The starting design is a small helical minibinder, and it sits with two of its helices, the third and the fourth, against a helical patch of its target and the loop beside it. The target is uroporphyrinogen-III synthase from Spongiibacteraceae, an enzyme of heme biosynthesis; the chain shown may be one domain of it. Structures and binding outcomes alike are computer estimates drawn from predicted interfaces, and none has been measured.

Target sequence: MAIKNPPDLRGLRILVTRPPGRADTLLQALAAAGAVCSHLPLMQIDALAEPEHLDIIRLTRSRIMDLDNYRRIIFISVNAVEYGMALIDEFWPQWPQRLSAYAIGEATAAALQQWGITCQSAGGAMNSESLLGHKELQNLDHDKVLIVRGLGGREALATSLRERGAVVDYAECYQRKSPTLEHGELHALLVKQQINAVCLNSGETLDYFYQHCPPTSCSETLALVLPGQRVAGLASELGYTRIIQAENAGTAATLAALGKMDERI

Starting binder sequence: MSEGPPFSPDFLERLMDIFRRLDDPEKAERVRESPGNKSALAKLIFSAAARAIARGDQEMKQALLRLEGELSAA

Folding the sequences together gives this model.
Amino acid sequence: MAIKNPPDLRGLRILVTRPPGRADTLLQALAAAGAVCSHLPLMQIDALAEPEHLDIIRLTRSRIMDLDNYRRIIFISVNAVEYGMALIDEFWPQWPQRLSAYAIGEATAAALQQWGITCQSAGGAMNSESLLGHKELQNLDHDKVLIVRGLGGREALATSLRERGAVVDYAECYQRKSPTLEHGELHALLVKQQINAVCLNSGETLDYFYQHCPPTSCSETLALVLPGQRVAGLASELGYTRIIQAENAGTAATLAALGKMDERI
Amino acid sequence: MSEGPPFSPDFLERLMDIFRRLDDPEKAERVRESPGNKSALAKLIFSAAARAIARGDQEMKQALLRLEGELSAA
């Protein structure tokens, strides 16, 4: 996943907030573009826990026991591949022949490839809307579809697939948790490392950032790089003044947004 | 992880029979020893299911899915 014609990011001191083990591609690309990077995860990914999630764990495993009765399986992130394929591998020595796999995001498709699973969606399906444009997903006429994800999440993908005739189930395989940060820890890092831009992956990480570094406590020159119009709008409503909208949360979109910061003046 | 009321003799015998068919009398005995332990019985069901799937035994897989559904409803 090499970034062609990377922007010149010299002078940027960037905080990357992706979960542990999920930041390397972005950190590498930013460093190659000349930025100085720090990594402080504002989200962590954990297995589901007993007894708290026992009912969900059993439901997910029973759906995976029945995997050969699904026509399509959709992995919404790299985390879904990691946790979902670990469960599938416990039950299925061979991939069910009629089960088509789809990935949201290029990194997710690459993770499936590492498991030897060929993904039907192109690596350009960067979000649910892009995936829903795939011609194989337009008329689903009672097809059973399994969406692999973390606990909770948005319903829009499942709603759209059901409107196209699918019977949609979830396989919820992990949870997202906010890390524990000491009071002032985030602010101290921003100052110590002279951070002038923060990359936030989602509304959830934006909310957590706000709790620890509200606009009144951070520099007016600090840029927040945010994925999509909805999340960028939320940051504006919270009072942040220097907001850089990326097309999505992916590495290429993040670099593109950072490279065009001064050109938009 | 504590014990609840025992599952029915029919439920327990169906699961024990599956382990006998898998030539696993030790796990059949664990079923008999854990008649009200929902967590232990669930683990045994999933263990048997992985083996049923690996053998291509669709009938046994479906029987285990039914047992899991009964366990979850209890």

On the binder's helix 3, F46 is the broadest contact, lying against the target's R58, R61, M65 and F91. Beside it, A49 meets M65, A50 meets F91, and I53 reaches M65, F91 and W92. Nearer the start of that helix, A42 and K38 both rest on R58, although K38 and R58 are both positive. On helix 4, K61 forms a salt bridge with the target's D66 and D68, L65 covers S62, M65 and D66, E68 lies on S62, and L71 on R58. This design is the first incumbent; each mutant below is compared with the incumbent of its moment and replaces it only if predicted to be better.

Assess whether the K38D + F46K + L65F mutant is likely to gain or lose affinity for the target.

Prediction: Likely to lose affinity, by a large margin, so the incumbent stays. K38 rests on R58, F46 spans R58, R61, M65 and F91, and L65 covers S62, M65 and D66. No dependable pose is modelled for the mutant, so its new contacts are unknown. A plausible reason is that K46 puts a positive charge near two arginines where an aromatic ring had been.

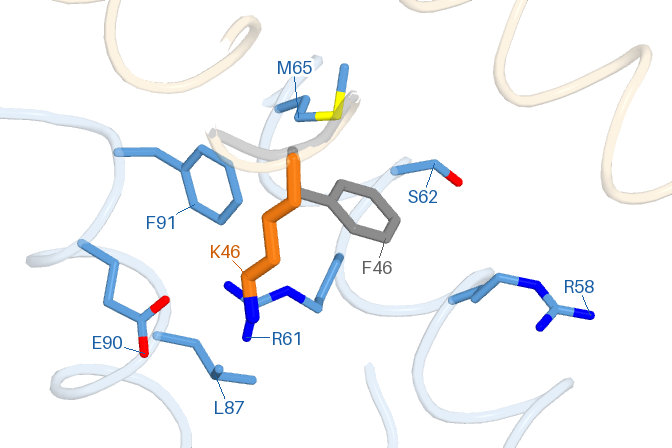
F46K, with the old side chain in gray, the new one in orange and the target's residues, including R58, R61, M65 and F91, in blue; the variant is laid onto the earlier design's pose. Here and below, any dashes link polar atoms that lie close in one sampled model; some don't hold up in repeat predictions, and the text doesn't count them.

Tighter or looser binding after A49V + E68A + L71V?

Prediction: Looser, and by a lot; the incumbent is unchanged. A49 sits on the target's M65, while E68 lies on S62 and L71 on R58. The mutant's placement is too uncertain to show what replaces these contacts. Valine's extra bulk at 49 may crowd a spot that suits alanine, but the three substitutions came together and cannot be separated.

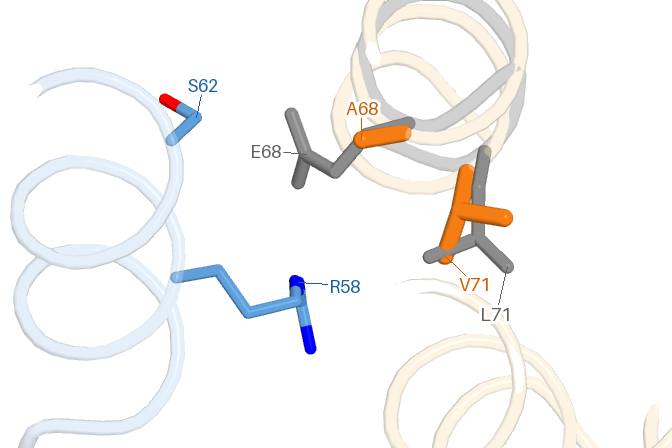
E68A and L71V near the target's R58 and S62, laid onto the earlier design's pose.

Does K38H + K61M reduce the binder's affinity for the target?

Prediction: Yes, affinity seems to decrease greatly, and the incumbent holds its place. K38 rests on R58, a neighbor of like charge, and K61 pairs with D66 and D68. The mutant has no reliable modelled pose. The likelier culprit is M61: methionine is uncharged and cannot form a salt bridge with the two aspartates.

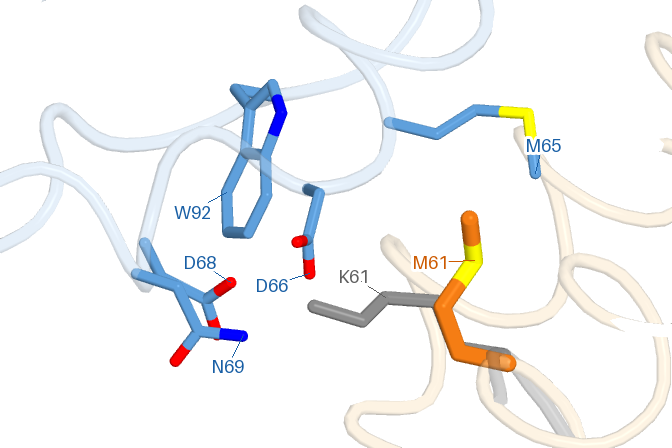
K61M near the target's D66 and D68, laid onto the earlier design's pose.

Does the Q62E + S72V mutant lose affinity for the target?

Prediction: Yes, affinity is lost, heavily, and the incumbent remains. Both residues are on helix 4 and touch the target only lightly: Q62 near D66 and N69, S72 near R58. How the mutant would sit is unclear. Glutamate at 62 would bring a negative charge toward the negative D66, which may explain some of the loss, though S72V could also contribute.

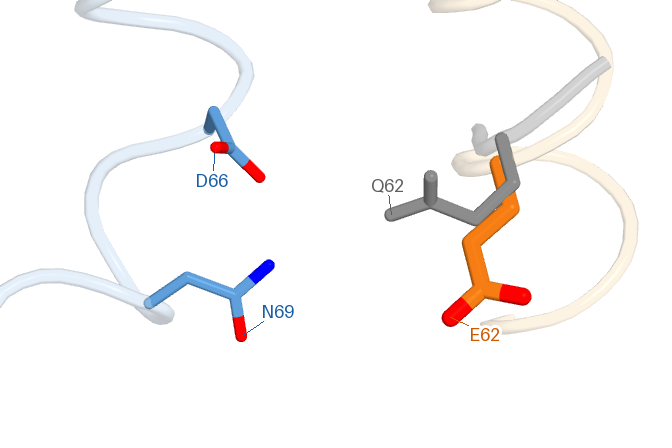
Q62E near the target's D66 and N69.

Assess whether the A49Y + A54M + L65G mutant is likely to gain or lose affinity for the target.

Prediction: Likely to lose affinity, plainly though less severely than a collapse, so the incumbent is kept. A49 lies on M65, A54 makes slight contact with P93, and L65 covers S62, M65 and D66. The mutant's own contacts cannot be read with confidence. Glycine has no side chain to cover what L65 covered, which is one likely cause among three substitutions.

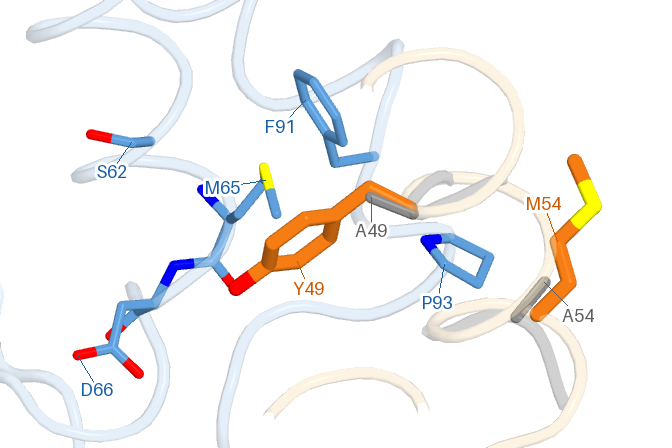
A49Y and A54M near the target's M65, F91 and P93, laid onto the earlier design's pose.

Tighter or looser binding after F7M + S39T + A63S?

Prediction: Tighter, by a clear step, and this mutant becomes the incumbent, carrying M7, T39 and S63 forward. F7 is in a loop, S39 on helix 3 and A63 on helix 4, and none has a lasting contact with the target. Afterward only T39 gains anything, a faint touch on L54. The contacts do not account for the improvement, and no one substitution can claim it.

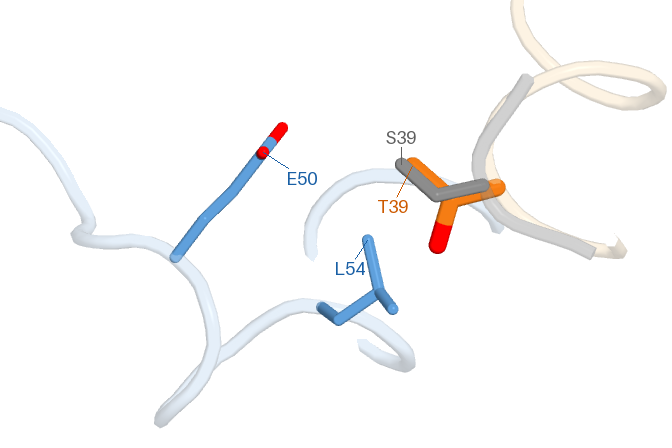
S39T near the target's E50 and L54.

Does L65F + E68S reduce the binder's affinity for the target?

Prediction: Yes, affinity seems to decrease sharply, and the incumbent stands. L65 covers the target's S62, M65 and D66, while E68 in this incumbent forms a salt bridge with R58. The mutant yields no trustworthy pose. Phenylalanine is greasy like leucine but larger, so size may be the trouble at 65; the change at 68 could matter as well.

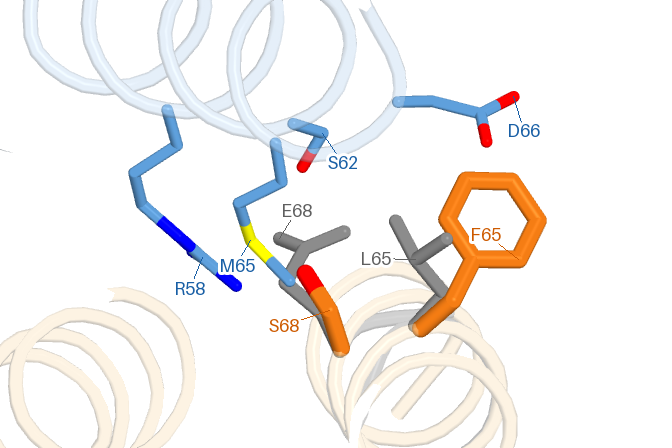
L65F and E68S near the target's R58, S62, M65 and D66, laid onto the earlier design's pose.

Does the T39I + A50F + L64K mutant lose affinity for the target?

Prediction: Yes, affinity is lost by a wide margin; the incumbent stays. T39 brushes L54, A50 sits directly on F91, and L64 only grazes M65. No firm arrangement emerges for the mutant. The large ring of F50 probably needs more room than the small alanine left beside F91, though the other two substitutions are not ruled out.

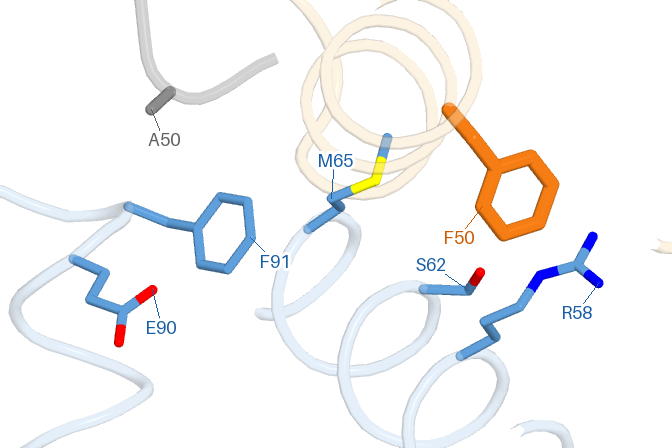
A50F near the target's M65, E90 and F91, laid onto the earlier design's pose.

Assess whether the A40K + F46Y mutant is likely to gain or lose affinity for the target.

Prediction: Likely to gain affinity, clearly, so K40 and Y46 join the incumbent. A40 has no lasting target contact, and neither does K40. Y46 keeps F46's contacts with R61, M65 and F91 but gives up R58, which A42 also releases. Elsewhere, Q62 gains a hydrogen bond to D66. Tyrosine keeps the aromatic ring and adds a polar hydroxyl, which may suit a site that is part greasy, part charged; A40K's share is unknown.

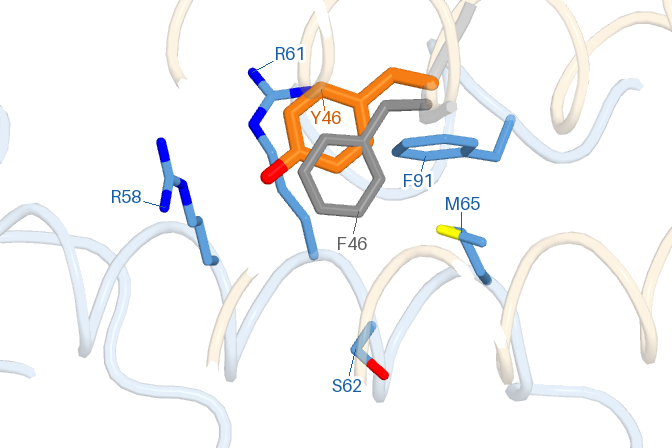
F46Y near the target's R58, R61, M65 and F91.

Tighter or looser binding after A50Y + I53D + L65K?

Prediction: Looser, by a large amount, with the incumbent unchanged. A50 lies on F91, I53 on M65, F91 and W92, and L65 on S62, M65 and D66. The mutant cannot be placed reliably. I53D is a likely contributor, since it sets a negative charge among greasy target side chains, but all three contact positions changed at once.

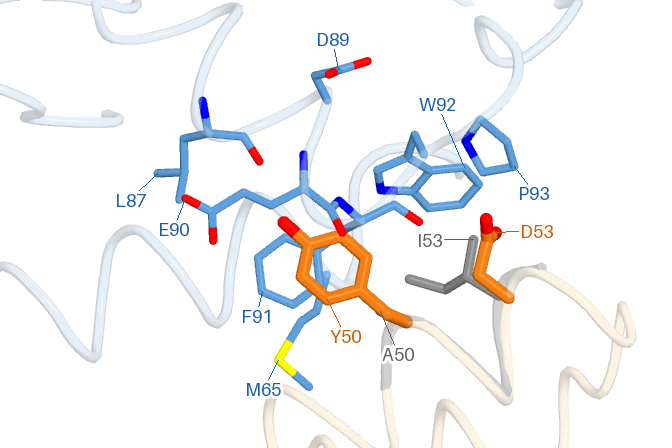
A50Y and I53D near the target's M65, F91 and W92, laid onto the earlier design's pose.

Does A49T + A54V + E68F reduce the binder's affinity for the target?

Prediction: Yes, affinity seems to decrease a great deal, and the incumbent is retained. This time the mutant's pose is readable. T49 keeps A49's contacts with M65 and F91, V54 presses more firmly on P93 than A54 did, and F68 turns E68's light touches on R58 and S62 into fuller contact with both, plus M65. Yet Q62 loses its hydrogen bond to D66. That loss may count, but the contacts do not really explain so large a drop.

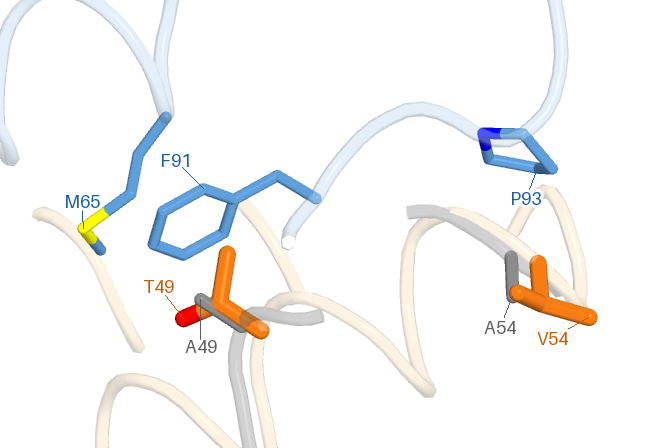
A49T and A54V near the target's M65, F91 and P93.

Does the Y46V + L71F + S72T mutant lose affinity for the target?

Prediction: Yes, affinity is lost, and heavily; the incumbent goes on. Y46 lies against the target's R61, M65 and F91, while L71 and S72 touch R58 only lightly. The mutant's contacts are not dependable enough to describe. Valine is much smaller than tyrosine and has no ring, so it probably covers less of that patch.

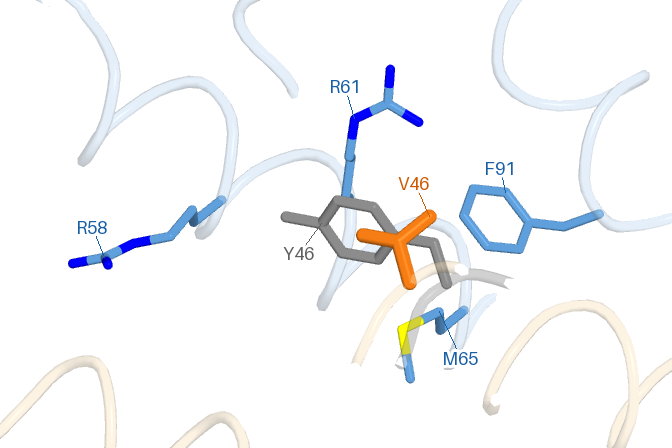
Y46V near the target's R61, M65 and F91.

Assess whether the T39E + Y46M + L65R mutant is likely to gain or lose affinity for the target.

Prediction: Likely to lose affinity, by a large margin, leaving the incumbent in place. T39 makes slight contact with E50 and R58, Y46 lies on R61, M65 and F91, and L65 covers S62, M65 and D66. The model gives no settled pose for the mutant. Methionine is greasy but not aromatic, so losing the ring at 46 may hurt, although L65R changes a second main contact.

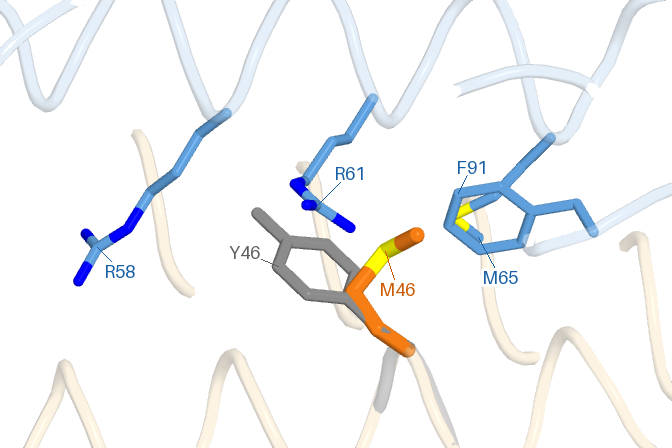
Y46M near the target's R58, R61, M65 and F91, laid onto the earlier design's pose.

Tighter or looser binding after R51Q + G69A?

Prediction: Neither, really; affinity stays about the same, and the incumbent is not replaced. R51 on helix 3 and G69 on helix 4 have no lasting contact with the target, and Q51 and A69 have none either. With no interface side chain altered, a flat result is unsurprising.

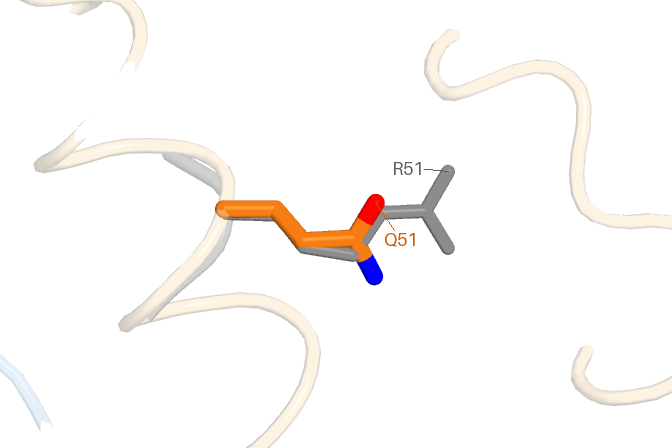
R51Q, with no target residue close enough to be drawn.

Does M60A + L64A + E68L reduce the binder's affinity for the target?

Prediction: No, affinity seems to increase, by a clear step, and the mutant becomes the incumbent. M60 has no lasting target contact and A60 has none; L64 only skims M65, and so does A64. The visible change is at 68, where E68's light touches on R58 and S62 give way to L68 lying firmly on S62 and M65. A greasy side chain suits methionine, which may help, but the three substitutions were not tested apart.

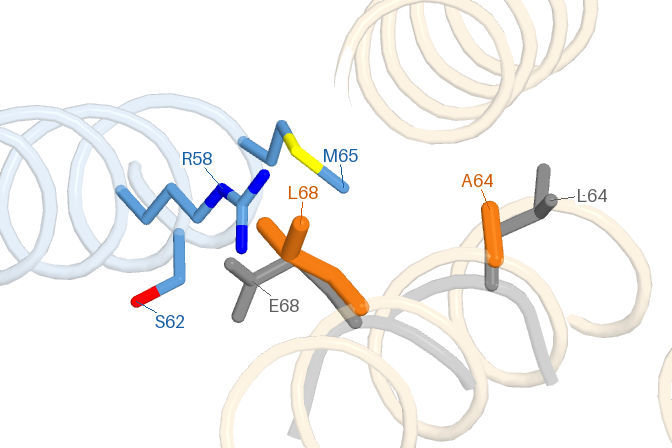
E68L and L64A near the target's R58, S62 and M65.

That last incumbent is the best design overall, and it is predicted to bind far better than the starting one. It carries F7M, S39T, A40K, F46Y, M60A, A63S, L64A and E68L.

Final binder sequence: MSEGPPMSPDFLERLMDIFRRLDDPEKAERVRESPGNKTKLAKLIYSAAARAIARGDQEAKQSALRLLGELSAA

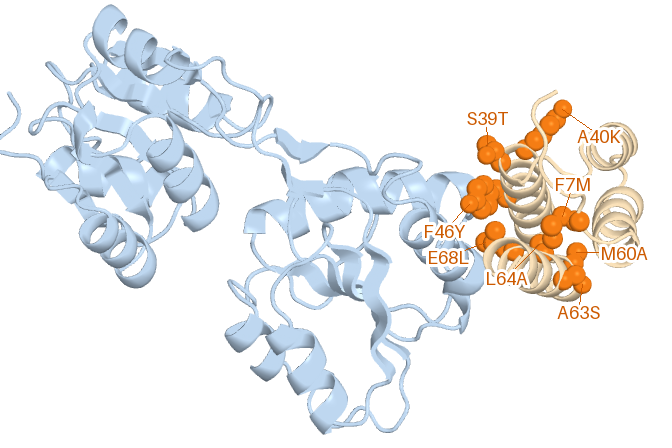
The whole final complex, with the target in pale blue, the binder in pale orange and the side chains that differ from the start as orange spheres.

What does this target want from a binder? The predictions favor two helices that cover the greasy patch of M65, F91 and W92 and also answer the acidic D66 and D68. At 46 they favor an aromatic side chain: tyrosine did well alongside A40K, while lysine, valine and methionine all came in losing combinations. At 49 and 50 they favor alanine, since every larger residue tried there came with a loss. I53 supplies greasy contact with F91 and W92, and aspartate there fared badly in company.

On helix 4, K61 is best kept positive to pair with the aspartates, and Q62 neutral, able to hydrogen-bond to D66. L65 looks best left as leucine, because glycine, phenylalanine, lysine and arginine all appeared in predicted losers. At 68, leucine came with a gain, whereas alanine, serine and phenylalanine came with losses. Avoid, then, bulk at the alanines, charge in the greasy patch and negative charge facing D66. Most of these substitutions were tried in groups, so each lesson is a lean rather than a proof, and some gains came from positions that hardly touch the target.